# Reading the interface of a minibinder against a HEPN-like nuclease

The starting design is a helical minibinder of 63 residues. It sits against a largely helical face of its target, a MAE_28990/MAE_18760 family HEPN-like nuclease from Cyanophyceae, or possibly one domain of it. All structures and binding effects described here come from computation, not experiment.

Target sequence: MGKIRTIDDLLDSLASESQRRKQEMITLNFLLDGRRKHEVKVICRSSVVLAYAHWEQFVHHAAEVYINYVDSRRLSLDKLSLNLQIVGCQRLIKNVINYKSEFGYQSQLIEQLKLKCSETVTLRYDEMKQKSNLDAESFQRICEILGIETTLWRDKYGFINDLYRTRCNIAHGELSSDSPQVEYAKEVLDFVIHGIDHFKTDIENAALNKDYLL

Starting design: MDKKEELKKLSKKERNAYRVARHLKSGYSEDEIVEKLIEYFKKKPSSDPITEEEAKKLIKKFE

The binder's second helix makes most of the contacts. Its K12, R15 and N16 meet the target around N205, L208 and N209, while Y18, R19, V20, R22 and H23 lie over a patch that includes target L152, H198, T201 and D202. On the first helix, K4 and K8 form salt bridges with target D12 and D8, respectively.

## 1. Positions 7, 19, 24 and 44

It would seem from the prediction that changing L to M at position 7, R to L at 19, L to D at 24 and K to F at 44 leaves affinity far lower. No reliable pose emerges. Binder L7, L24 and K44 only graze the target, whereas R19 forms a salt bridge with target D202 and a hydrogen bond to the E149 backbone. Leucine can do neither, making it the likeliest cause.

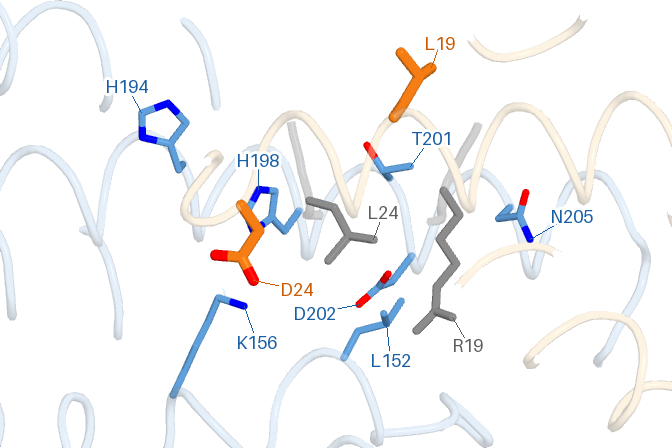
R to L at 19 and L to D at 24, overlaid on the earlier pose near target L152, T201 and D202, with old side chains gray, new ones orange and target residues blue. Here and below, any dashes link polar atoms that lie close in one sampled model; the description keeps to bonds found in a majority of the models.

## 2. Positions 7 and 15

For the variant with L to F at position 7 and R to T at 15, we'd expect binding much weaker than the running best's. Its placement is uncertain. Binder R15 lies against target L208 and hydrogen-bonds to that residue's backbone and to N209. Threonine is probably too short to do the same, although the bulkier F7 may also interfere.

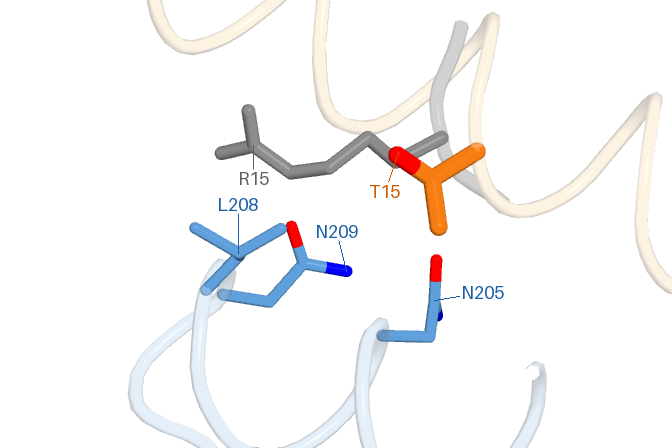
R to T at 15, overlaid on the earlier pose beside target N205, L208 and N209.

## 3. Positions 26 and 43

With S to H at position 26 and K to E at 43, the binder is predicted to hold the target more tightly. Binder S26, in a loop, has no lasting contact, but histidine reaches target H194, resting against it and forming a hydrogen bond. Position 43 makes no steady contact before or after, so the larger polar ring is the more visible explanation. Both mutations enter the running best.

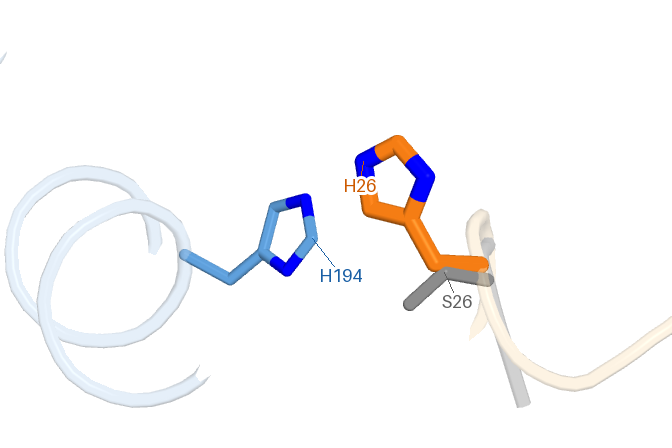
S to H at 26, with target H194.

## 4. Positions 4, 8, 12 and 16

The variant with K to R at position 4, K to I at 8, K to E at 12 and N to D at 16 is one to drop, with far worse predicted binding. It finds no dependable pose. Isoleucine cannot keep the salt bridge from binder K8 to target D8, and aspartate lacks the donor group of N16, which hydrogen-bonds to target N205 and N209. Adding negative charge near an acidic surface may compound these losses.

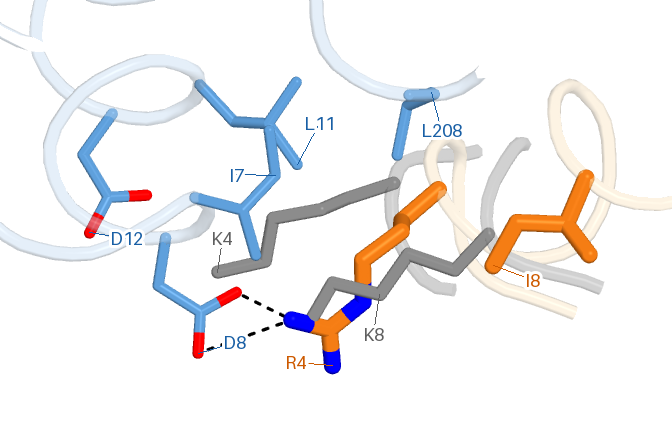
K to R at 4 and K to I at 8, near target D8, L11 and D12.

## 5. Positions 4, 12, 15 and 16

Changing K to M at position 4, K to E at 12, R to L at 15 and N to M at 16 appears to leave predicted affinity far lower. The pose is unresolved. Binder M4 cannot form a salt bridge with target D12, and the side chains of L15 and M16 cannot donate hydrogen bonds to target N209. Hydrophobic groups seem a poor exchange for these polar ones, though no mutation is isolated.

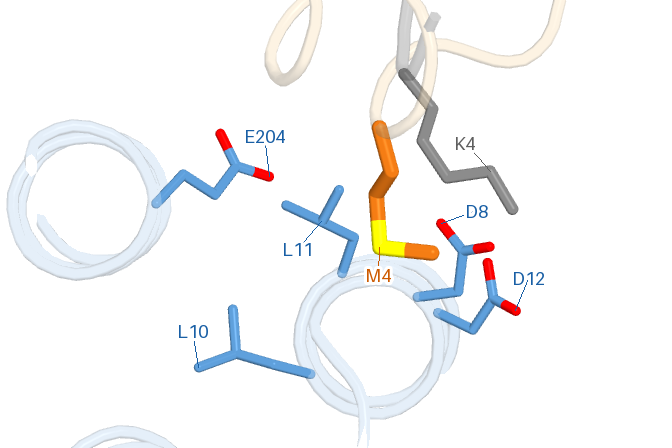
K to M at 4, overlaid on the earlier pose near target D8, L11 and D12.

## 6. Positions 18 and 44

For Y to L at position 18 with K to G at 44, we'd expect binding far below the running best's. No trustworthy complex is obtained. In the running best, Y18 rests on target T201, and K44 now forms a salt bridge with target E149. Leucine offers less surface than tyrosine, while glycine removes the charge and may loosen the binder's third helix. Either could account for the result.

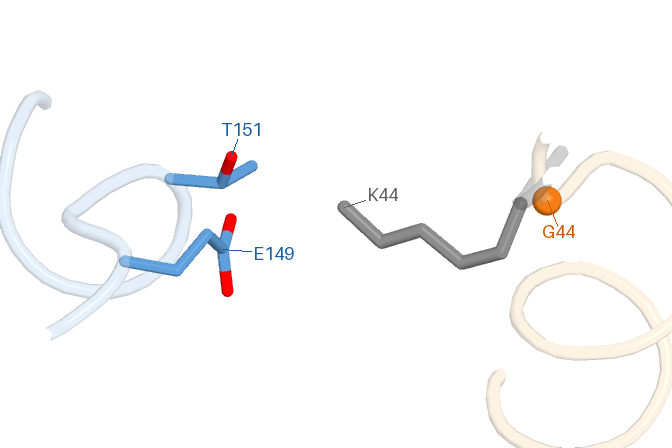
K to G at 44, overlaid on the earlier pose beside target E149 and T151.

## 7. Positions 3, 22, 24 and 57

With K to E at position 3, R to M at 22, L to N at 24 and K to E at 57, the modelled binding is tighter. Binder M22 keeps the backbone hydrogen bond to target H198 but gives up arginine's salt bridge with D197 and its packing on T201. Binder N24 only brushes target L152, and neither new glutamate makes a steady contact.

Nearby, binder R15 gains a backbone hydrogen bond to target N205 as N16 loses its bond there, and R19 shifts its packing from target N205 to L152. These exchanges do not clearly explain the gain. All four mutations are carried forward.

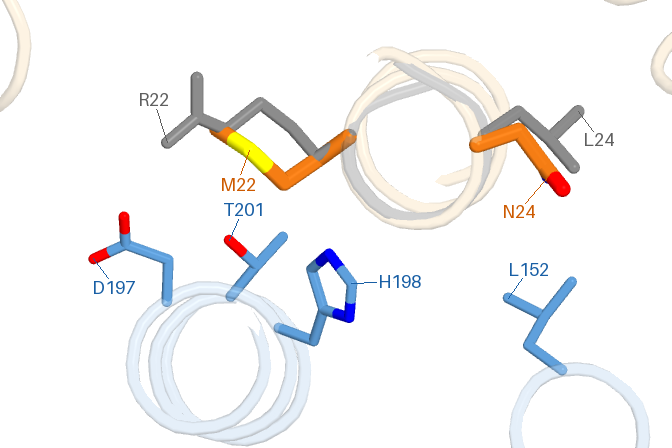
R to M at 22 and L to N at 24, with target L152, D197, H198 and T201.

## 8. Positions 23 and 26

The variant with H to Q at position 23 and H to N at 26 is set aside, as its predicted binding is far worse. It cannot be placed with confidence. Binder H23 nestles against target L152, W153 and H198 while hydrogen-bonding to D202, and H26 lies on target H194. Amides can still form hydrogen bonds, so the missing rings may be what matters.

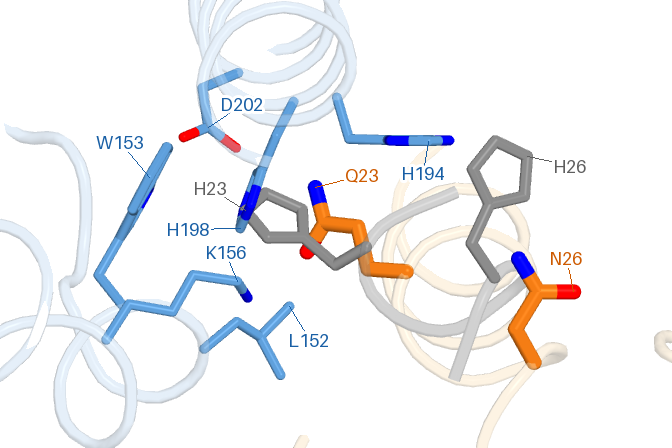
H to Q at 23 and H to N at 26, near target L152, W153, H194, H198 and D202.

## 9. Positions 19 and 24

It would seem that R to N at position 19 with N to I at 24 leaves predicted affinity lower. Binder N19 hydrogen-bonds to target D202 and touches N205, but loses arginine's salt bridges with E149 and D202 and its packing on L152 and T201. Position 24 skims target L152 either way. A short, neutral side chain apparently does only part of arginine's job.

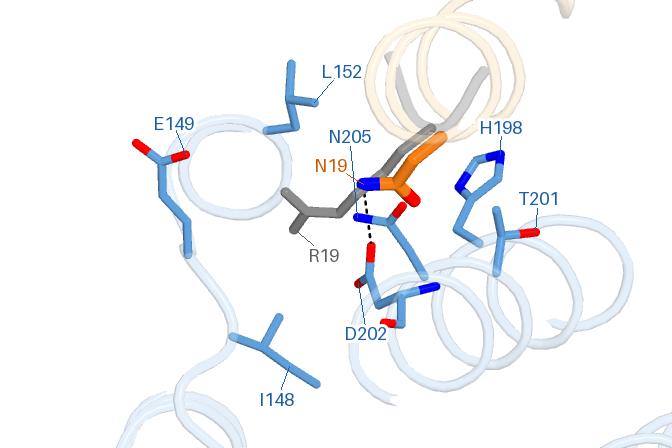
R to N at 19, with target E149, L152, T201, D202 and N205.

## 10. Positions 7, 12, 15 and 19

For L to Q at position 7, K to H at 12, R to H at 15 and R to L at 19, we'd expect much weaker binding than the running best's. No convincing pose remains. Binder L7 and K12 rest on target E204 and N209, respectively, but the larger loss is probably the two arginines. Neither replacement matches their combination of reach, charge and hydrogen bonding.

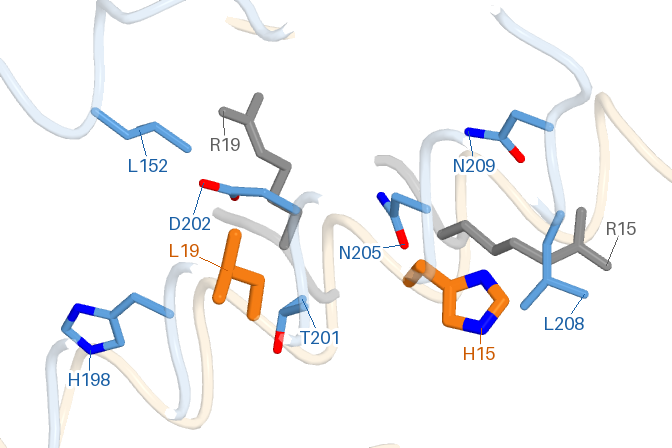
R to H at 15 and R to L at 19, overlaid on the earlier pose near target L152, D202, L208 and N209.

## 11. Positions 28 and 40

With Y to I at position 28 and Y to F at 40, the binder is predicted to hold the target far more loosely. In the running best, Y40 hydrogen-bonds to target E149. Phenylalanine still packs there and also touches target L152, but lacks the hydroxyl needed for that bond. Binder I28 loses tyrosine's faint contact with target D155. The missing hydroxyl at 40 is a plausible cause, though position 28 may share responsibility.

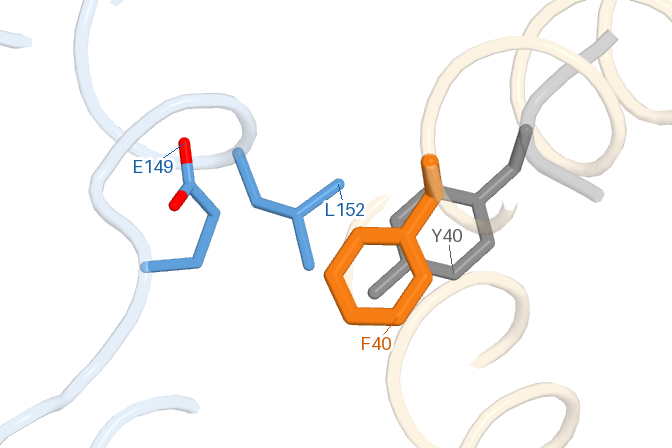
Y to F at 40, with target E149 and L152.

## 12. Positions 10 and 45

The variant with L to M at position 10 and P to N at 45 is a keeper, with better predicted binding. Both positions lie in binder loops and make no steady target contact, before or after. Elsewhere, binder R19 gains packing on target N205, Y40 on L152 and K44 on E149. The loops may let these side chains settle more closely, but that is an inference. Both mutations join the running best.

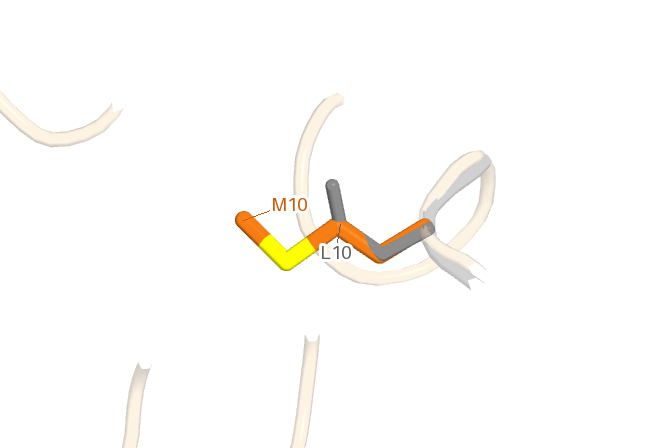
L to M at 10, with no target residue near enough to be drawn.

## 13. Positions 3, 12, 19 and 24

Changing E to P at position 3, K to I at 12, R to S at 19 and N to T at 24 appears to leave computed affinity far lower. Binder S19 hydrogen-bonds to target D202 but loses arginine's salt bridge and broad packing. Proline removes the salt bridge that binder E3 now makes with target K200. Binder I12 still touches target N209, while T24 loses a marginal contact. Binder R15, H26 and Y40 also lose interactions, suggesting that the disturbance spreads.

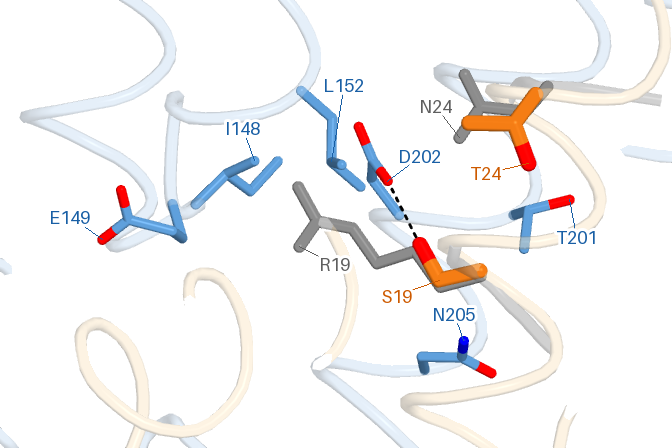
R to S at 19 and N to T at 24, near target E149, L152, T201 and D202.

## 14. Positions 19 and 43

For R to A at position 19 with E to M at 43, we'd expect binding far weaker than the running best's. Alanine scarcely reaches target L152, T201, D202 and N205, all of which arginine covers. Binder M43 gains packing on target E149, but Y40 loses its hydrogen bond there. The new contact seems too little to offset the space left at 19.

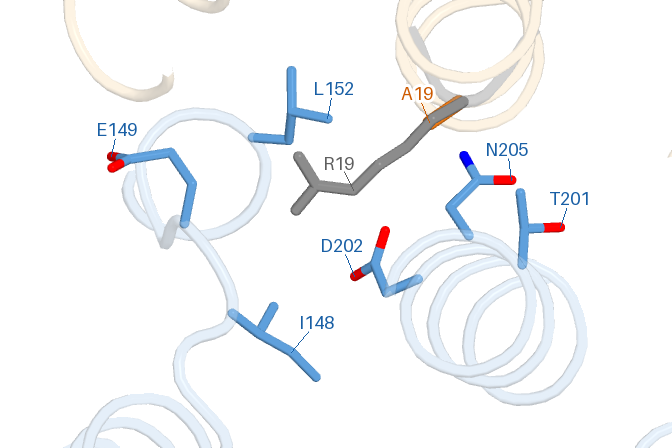
R to A at 19, with target E149, L152, T201, D202 and N205.

## 15. Positions 25 and 44

With K to L at position 25 and K to I at 44, the modelled binding is much looser. Position 25 has no steady contact in either form. Binder K44 forms a salt bridge with target E149 and a hydrogen bond to T151, and isoleucine keeps neither. Binder Y40 also loses its bond to target E149, and binder E43 now lies near that same negative charge. The lysine probably helps organize this corner.

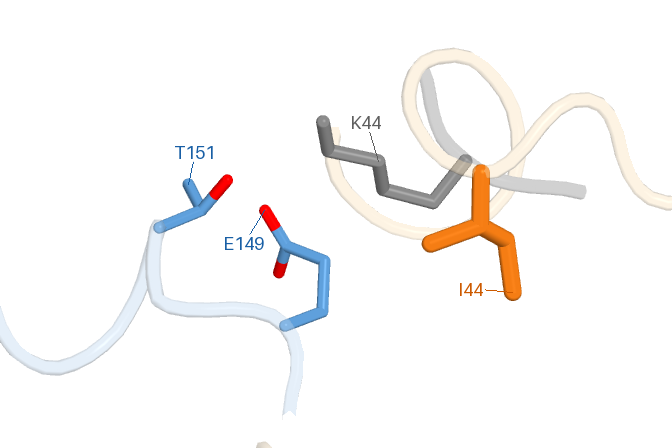
K to I at 44, with target E149 and T151.

## The final design

The best design overall is variant 12, which combines the mutations of variants 3, 7 and 12. It is predicted to bind far better than the starting design, and its interface is modelled with confidence.

Final sequence: MDEKEELKKMSKKERNAYRVAMHNKHGYSEDEIVEKLIEYFKEKNSSDPITEEEAKELIKKFE

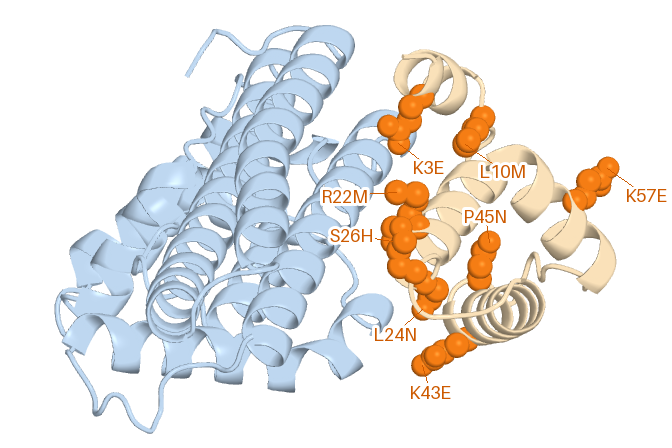
The final complex, with the target pale blue, the binder pale orange and side chains that differ from the start as orange spheres.

## What this target wants

The predictions favor a second helix carrying long, positive hydrogen-bond donors. Binder R19 spans the target from the E149 backbone to D202, and R15 engages L208 and N209. Every variant replacing either arginine fares worse, although always alongside other mutations. Histidines appear to suit binder position 23, against target L152, W153, H198 and D202, and position 26, against H194.

At the edges, the models favor binder Y40 and K44 as polar partners for target E149. They also support keeping binder K4 and K8 opposite target D12 and D8, N16 beside N209, and Y18 on T201, though the evidence comes from grouped mutations. Not every charge is needed, since the final design does without the salt bridge from position 22.

The changes to avoid, according to the predictions, are shortening the arginines, replacing the histidine rings with amides, and exchanging the polar partners of target E149 or N209 for hydrophobic side chains.